Nanobody design against Heimdallarchaeum Cas6

The target is the CRISPR-associated endoribonuclease Cas6 from Heimdallarchaeum, and the sequence used may cover just one domain of it.

Target sequence: MRLKIFVEKVTDGPLNFNYQHWLASAILRKISESKKEVSQRLHRKTKFKYYNFSNLIIEKKQVSKKGLYFKEAFFYFVSIDNDFLDGLATGVFKDLKFHLGAQQFIVKRIKVEDNEDIKSECTLRTLSPVYTKTLRKNKEGKLKPYDLTPKDLKFNENLHRNLLERYYRYYGRKPKQDFFEITKIHTLKLMRVLIKNSYRRCTLMTFDVQAGKELLEFAYNTGLGEKTGLGFGCIEVVE

The site combines a helical face, including target N82, D86, T90 and F93, with a strand running from V107 to V112. Target M1, L3, K35, E37 and L96 also form part of it.

Starting nanobody (VHH) sequence: EVQLVESGGGLVQAGGSLRLSCVASGITLGNNALAWYRQPPGNERDWVATILQEYGNYADSVKGRFTVSRDNAKNTLYLQMNSLEPEDTATYYCWDLEYSIWGQGTLVTVSS

Computed backbone of the complex, before any changes:
Amino acid sequence: MRLKIFVEKVTDGPLNFNYQHWLASAILRKISESKKEVSQRLHRKTKFKYYNFSNLIIEKKQVSKKGLYFKEAFFYFVSIDNDFLDGLATGVFKDLKFHLGAQQFIVKRIKVEDNEDIKSECTLRTLSPVYTKTLRKNKEGKLKPYDLTPKDLKFNENLHRNLLERYYRYYGRKPKQDFFEITKIHTLKLMRVLIKNSYRRCTLMTFDVQAGKELLEFAYNTGLGEKTGLGFGCIEVVE
Amino acid sequence: EVQLVESGGGLVQAGGSLRLSCVASGITLGNNALAWYRQPPGNERDWVATILQEYGNYADSVKGRFTVSRDNAKNTLYLQMNSLEPEDTATYYCWDLEYSIWGQGTLVTVSS
């Protein structure tokens, strides 16, 4: 299940292009303020998070060197755990206001979107960048992190392995059909996103996929790739 | 022509029960997140309850006493209020966040 959250920017200044970590903080703060039990679960240190969210989706915007100028936007919040969905909605109802850096926002609307009937063959679009990495030898022969793109042979393999590991950790069982194959990429944009203290190479894409239905449903409800709890790898079904 | 109309308020003694209704017209409540608020006399509006599909969340002051529900076929939001206390005296409003619309409210008076 996912929440579609409509927001209005009430300040006139530009939103910094690197707003994603502020959005993450704002979302987690709303959930933390909802109720004590949900806040305690949210702050547990776990290897995987079973919630995810998109970037701001802005239909009418002006792009400048200083950032983004707009009035209205929306984003998705998704989870297979209803406590986090309820927590976010309640936190918003308690206080409609939030900020992303110097820009102030008010939540205008929350809409619950029912789960998609996701087919094993479909077209997907990223609503936030996908992040996945491997280890690769540098010029000095040392293993260093290498941020994968769709041009790398391991990109699909690492996404599949990560998704299967998260699925198994959550359900305690394997999916009935364990395959995941990106068959075509319609659009591709590489971007650098600040994660902690380093910029990481991430992927925005619209792509065709063939995968087990259970794995696709899990990806839809928890995100695709690494760092999904920080808002990476949010997807929607196209068509 | 969009309206939210609350009803079911009245005078009740402490320990009593009331069921409030909020009927929407000109809009469909559907899958929107919906809430109940209340405004005590001389005070600001306070959040009371939220409903997301079938899941209700409640302010600490009403938890265990109030239940929120909806009937999408009737386009109606409900608030069942049990074990009413004098501090529950307020005008009760439903809120659809999509349209930012308040109804006229329904007055609940709880006497000691």

Residues are numbered sequentially along each chain, without an antibody numbering scheme. Every structure and every statement about binding here comes from computation, and none from experiment. Each candidate is made from the current lead, which at first is the starting nanobody. All changes are in the binder, and target residues are marked as such.

1. E98A removes a CDR3 glutamate that lies against target R109 and forms a salt bridge with it. The change is predicted to boost binding greatly, and the candidate becomes the current lead. A98 still touches target R109 and makes a backbone-to-backbone hydrogen bond with target K108. Elsewhere, binder N31 meets target K111, and binder D60 forms a salt bridge with target K35. A small side chain may let CDR3 settle against the target strand, repaying the lost charge pair.

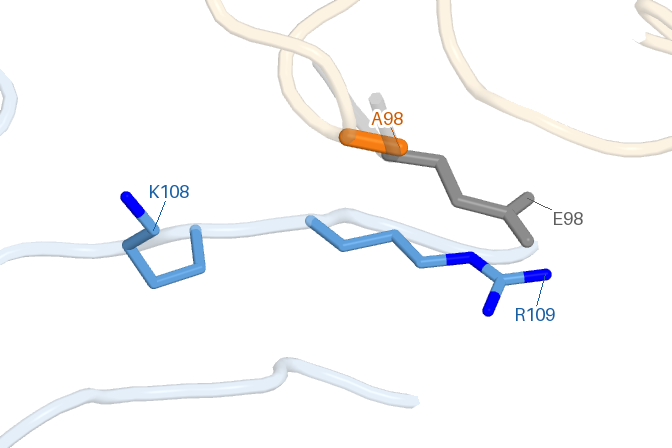
E98A with target K108 and R109, showing the old side chain in gray, the new one in orange and target residues in blue. The close-ups each come from a single predicted structure, whose polar contacts are dashed; a bond that most other predictions lack is treated as absent in the text.

2. W95F puts a smaller aromatic ring at a CDR3 position that rests on target F93. Predicted binding is essentially unchanged, and the current lead stays. F95 keeps the contact with target F93. Binder L97 and S100 gain hydrogen bonds to the target strand while binder N31 and N32 lose theirs, so gains in CDR3 may offset losses in CDR1.

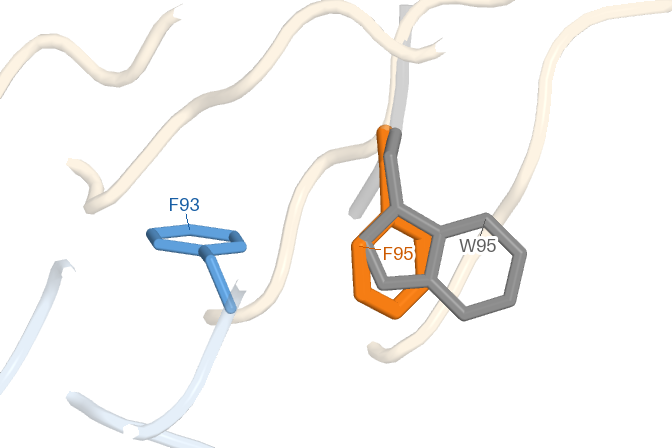
W95F beside target F93.

3. Y58F removes the hydroxyl from a CDR2 residue whose backbone hydrogen bonds to target K35. This candidate is a poorer predicted binder and is set aside. F58 preserves that bond, but binder A98 loses its backbone bond to target K108, and binder N31 leaves target K111. Binder Y55 gains contact with target D86. The losses along the strand may matter, though the contacts do not explain how the hydroxyl would influence them.

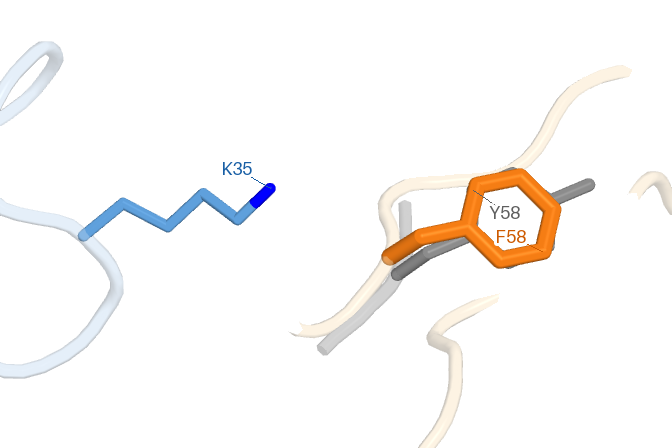
Y58F with target K35.

4. L97R places arginine in CDR3 where leucine nestles among target F93, L96, R109 and I110. The change is predicted to destabilize the complex severely, so L97 stays. The candidate cannot be placed reliably on the target, leaving its contacts unknown. A likely cause is the cost of burying a long, charged side chain in a mostly hydrophobic patch.

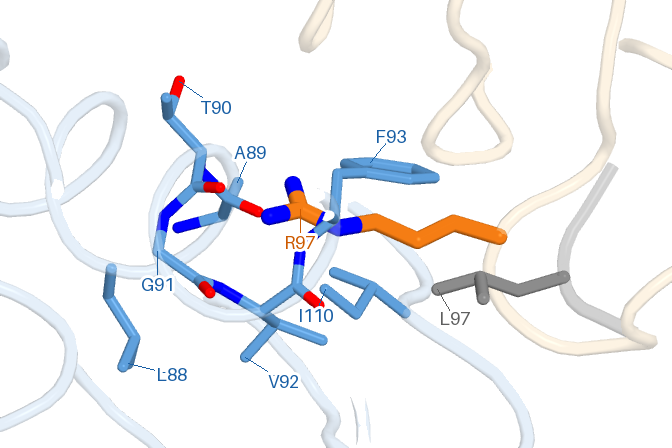
L97R overlaid on the earlier design's pose, with target L88 through F93 and I110.

5. Y55R replaces a CDR2 tyrosine that touches target M1 in the current lead. The candidate is expected to be a stronger binder and takes over as the current lead. R55 lies along target N82 and D86, hydrogen bonding to the former and forming a salt bridge with the latter. Nearby packing shifts, and binder T50 and N57 lose their hydrogen bonds to target T90. Arginine probably suits this polar, acidic spot because its guanidinium group offers both positive charge and hydrogen bond donors.

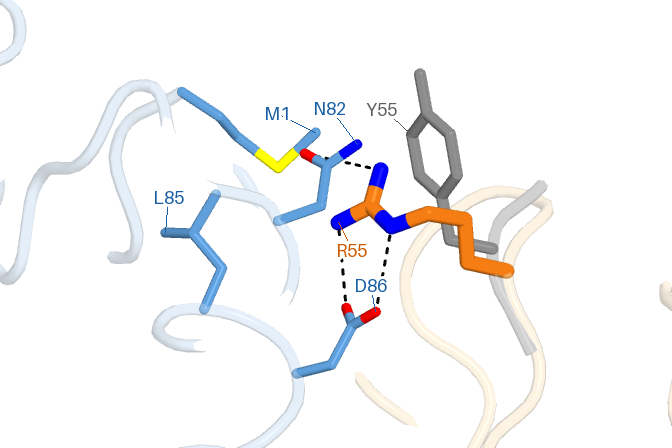
Y55R with target M1, N82, L85 and D86.

6. L52V shortens a CDR2 side chain that reaches target L3, L85, D86 and V112. The predicted stability of the complex is about the same, and the change is not kept. Of those partners, V52 retains only target D86, and binder R55 also loses its hydrogen bond to target N82. The contacts do not explain why this thinner interface carries no clear cost.

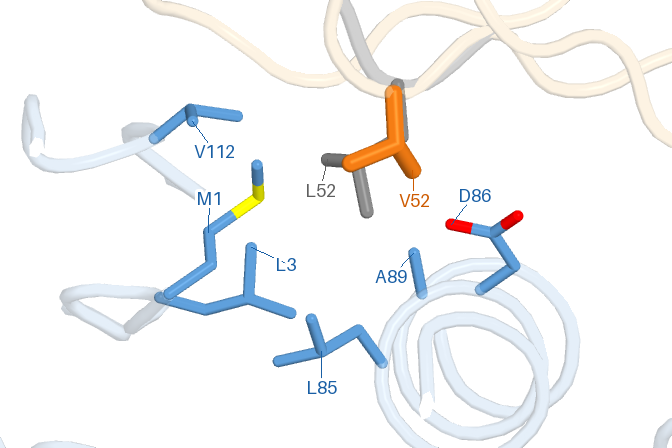
L52V among target M1, L3, L85, D86, A89 and V112.

7. A33M and A35Y together enlarge CDR1 alanines that both sit against target F93. A33 also touches target I110 and shares a backbone hydrogen bond with it. The pair is predicted to diminish binding sharply and is dropped. No dependable model of the complex emerges. Crowding around target F93 is plausible, but the effect cannot be assigned to either change alone.

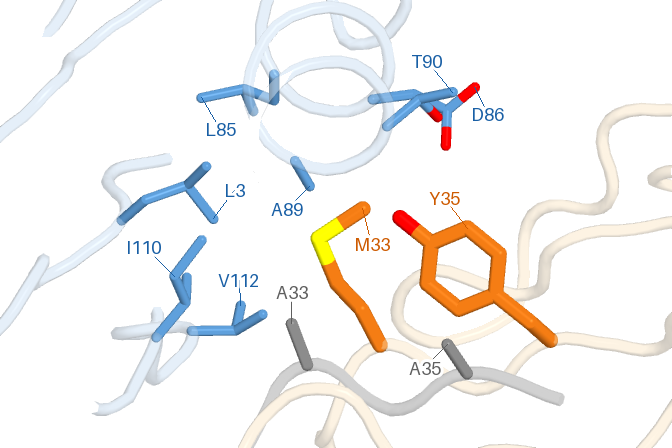
A33M and A35Y with target L3, L85, D86, A89, T90, I110 and V112.

8. L34V and R55K come as a pair. L34 in CDR1 only grazes target F93, whereas R55 engages target N82 and D86. This candidate is expected to be a much weaker binder, and the current lead stands. V34 remains marginal to the interface. K55 keeps the salt bridge to target D86 but lacks arginine's packing and its hydrogen bond to target N82. Charge alone may be insufficient here, or the beta-branched valine may disturb CDR1, and this candidate cannot separate the two.

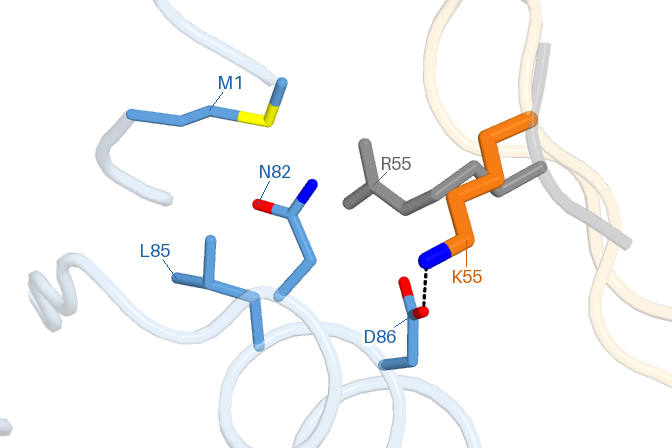
R55K with target M1, N82, L85 and D86.

9. T50N introduces an amide in CDR2 where threonine contacts target A89 and F93. Predicted binding holds about level, so T50 remains. N50 still meets target F93 and hydrogen bonds to target T90, but no longer rests on target A89. The polar contact may roughly compensate for the lost packing.

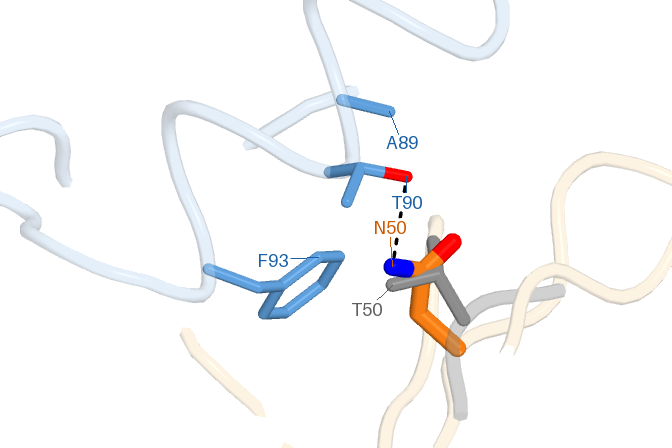
T50N with target A89, T90 and F93.

10. A33G and L97F alter residues that both touch target F93 and I110. L97 additionally contacts target L96, K108 and R109. The result is a far poorer predicted binder, and neither change is carried forward. G33 makes only glancing contact with target F93 and V112 and loses the backbone bond to target I110. F97 now bonds to that backbone and lies against target V92, F93, L96 and I110. CDR3 gains further hydrogen bonds to the strand as binder N31 and N32 lose theirs. Glycine may loosen CDR1, or the larger ring may shift the binder, but neither effect is isolated.

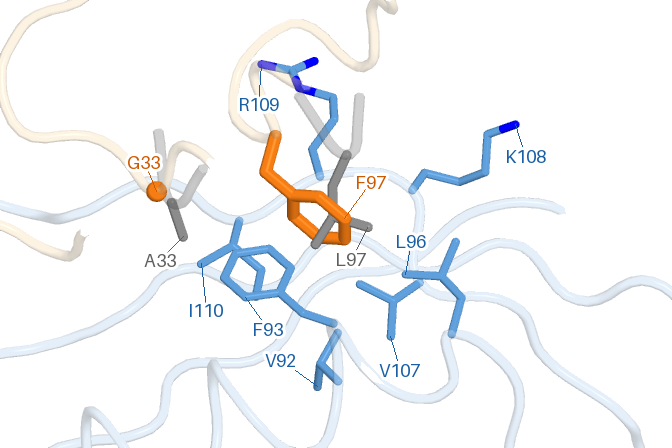
L97F and A33G with target V92, F93, L96 and V107 through I110.

11. A33I puts a branched hydrophobic side chain in place of the alanine facing target F93 and I110. The candidate is expected to bind about as well as the current lead, which is retained. I33 extends its reach to target L3, A89 and V112 but gives up the backbone bond to target I110. Binder L97 gains such a bond and binder W95 meets target F93, while binder N31 and N32 lose their bonds to the strand. Added packing appears to be balanced by poorer CDR1 hydrogen bonding.

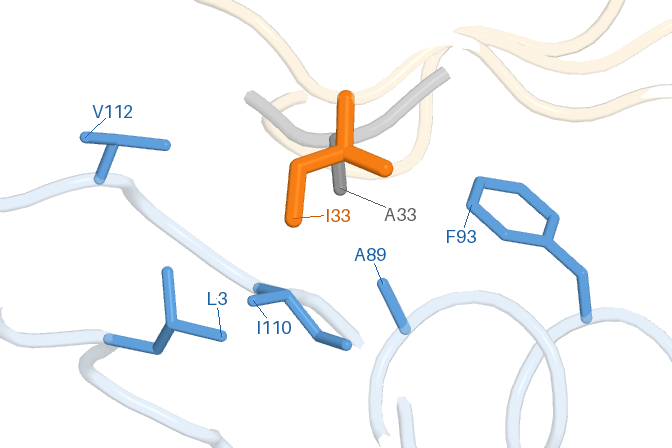
A33I among target L3, A89, F93, I110 and V112.

12. A33P substitutes proline for the same alanine, which touches target F93 and I110 and bonds to the latter's backbone. This change is predicted to stabilize the complex, making the candidate the current lead. P33 keeps both packing contacts, although the backbone bond is gone, consistent with proline's lack of an amide hydrogen. Binder N32 releases target R109 and bonds to the backbone of target V112 in place of binder N31, and binder W95 gains contact with target F93. The compact ring may hold CDR1 in a shape that fits the strand.

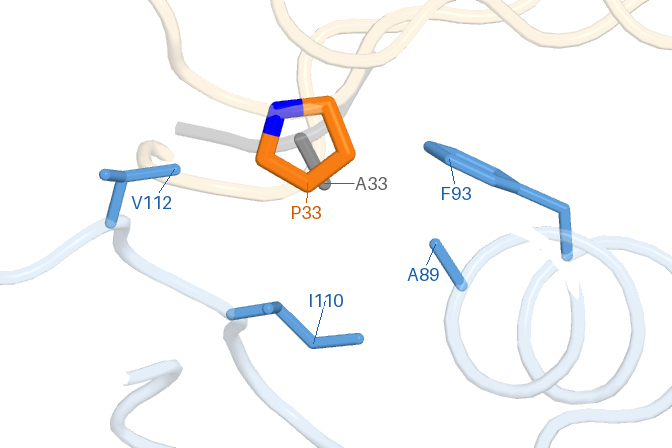
A33P with target A89, F93, I110 and V112.

13. P33W exchanges that proline, seated on target F93 and I110, for tryptophan. Binding is predicted to diminish greatly, so P33 stays. W33 touches target L3, L85 and A89 as well as proline's partners. However, binder L52 loses target L85 and D86, and binder T50 loses target T90. The bulky indole probably wedges CDR2 away from the helix, gaining its own contacts at its neighbors' expense.

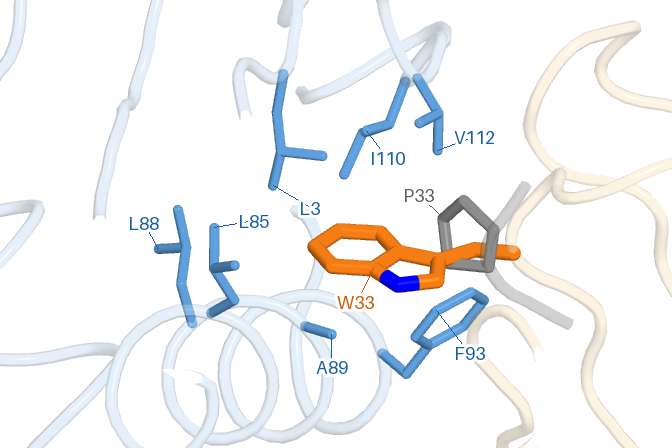
P33W among target L3, L85, L88, A89, F93, I110 and V112.

14. L34M changes the CDR1 leucine that just brushes target F93. No appreciable difference in binding is predicted, and the current lead is unchanged. M34 is similarly peripheral, and binder T50 loses its contact with target T90. With so little direct contact, this position seems to accept either leucine or methionine.

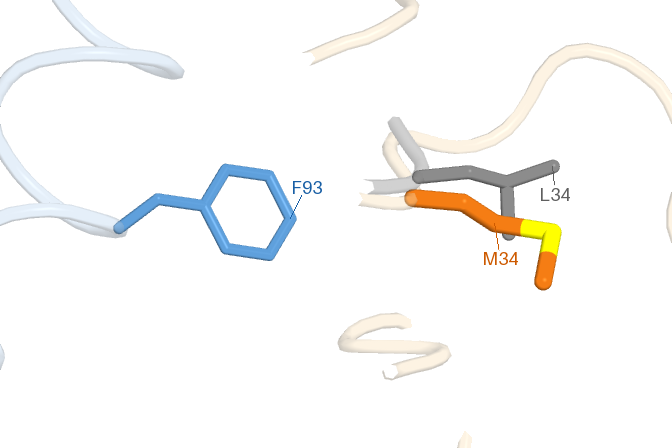
L34M beside target F93.

15. R55H replaces the arginine that hydrogen bonds to target N82 and pairs with the charge of target D86. The change is predicted to destabilize the complex and is not adopted. H55 still touches both residues but forms neither the hydrogen bond nor the salt bridge. Histidine is shorter and mostly uncharged near neutral pH, which likely accounts for the loss.

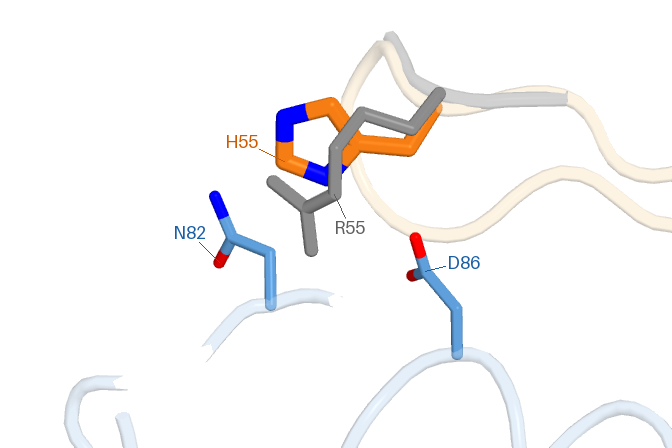
R55H with target N82 and D86.

16. L34M is combined with N57T in CDR2. Both old residues make only faint contact, L34 with target F93 and N57 with target K35, D86 and T90. The candidate is a better predicted binder and becomes the current lead with both changes. M34 remains peripheral, while T57 fits against target K35 and T90. Binder T50 gains a hydrogen bond to target T90, and binder W95 loses contact with target F93. Since L34M alone makes little difference, N57T probably supplies the gain, perhaps through closer packing of its branched side chain, although it is not tested without M34.

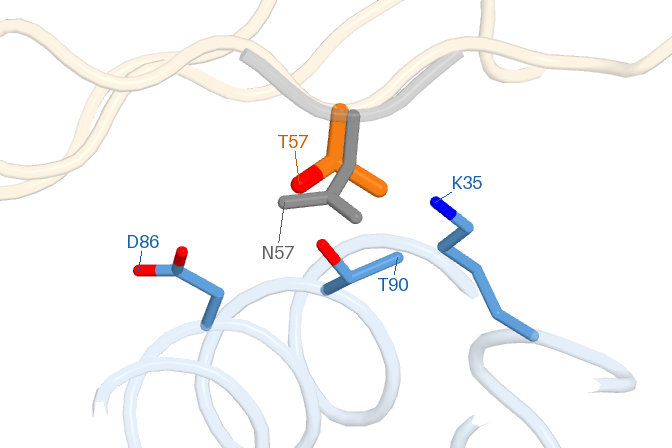
N57T with target K35, D86 and T90.

Candidate 16 is the best design overall, carrying A33P, L34M, Y55R, N57T and E98A. It is expected to be a much stronger binder than the starting nanobody, and its interface is modelled with confidence.

Final sequence: EVQLVESGGGLVQAGGSLRLSCVASGITLGNNPMAWYRQPPGNERDWVATILQERGTYADSVKGRFTVSRDNAKNTLYLQMNSLEPEDTATYYCWDLAYSIWGQGTLVTVSS

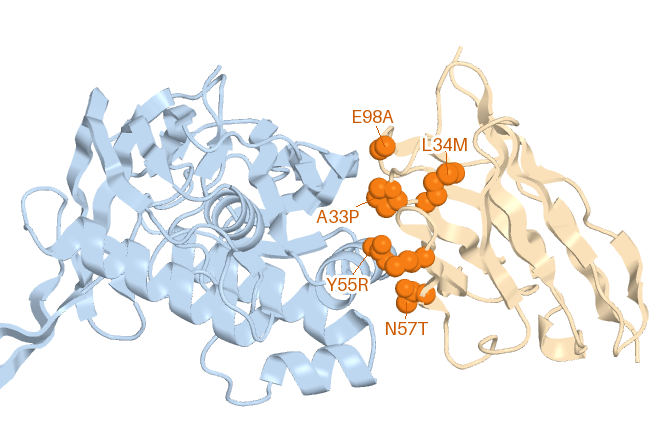
The whole final complex, with the target in pale blue, the binder in pale orange and side chains that differ from the start as orange spheres.

The predictions favor a close hydrophobic fit around target F93 and I110. Binder P33 and L97 touch both, while binder A35, Y37 and T50 help enclose target F93. Compact, rigid proline is the preferred residue tried at binder position 33, with alanine and isoleucine tolerated, and leucine remains the choice at 97. Along the target strand, the predictions favor a small alanine at binder position 98 over a salt-bridging glutamate, and binder N32 and S100 hydrogen bond to the target backbone.

On the helical side, the predictions favor arginine at binder position 55 to engage target N82 and D86 together, and probably threonine at 57 against target K35 and T90. Binder positions 34, 50, 52 and 95 tolerate methionine, asparagine, valine and phenylalanine, respectively, without clear benefit. The predictions argue against arginine at 97, tryptophan at 33, histidine at 55 and phenylalanine at 58. They also disfavor A33M with A35Y, A33G with L97F, and L34V with R55K, each judged only as a pair. Overall, they favor side chains that fit without displacing their neighbors, since added contacts alone do not reliably improve predicted binding.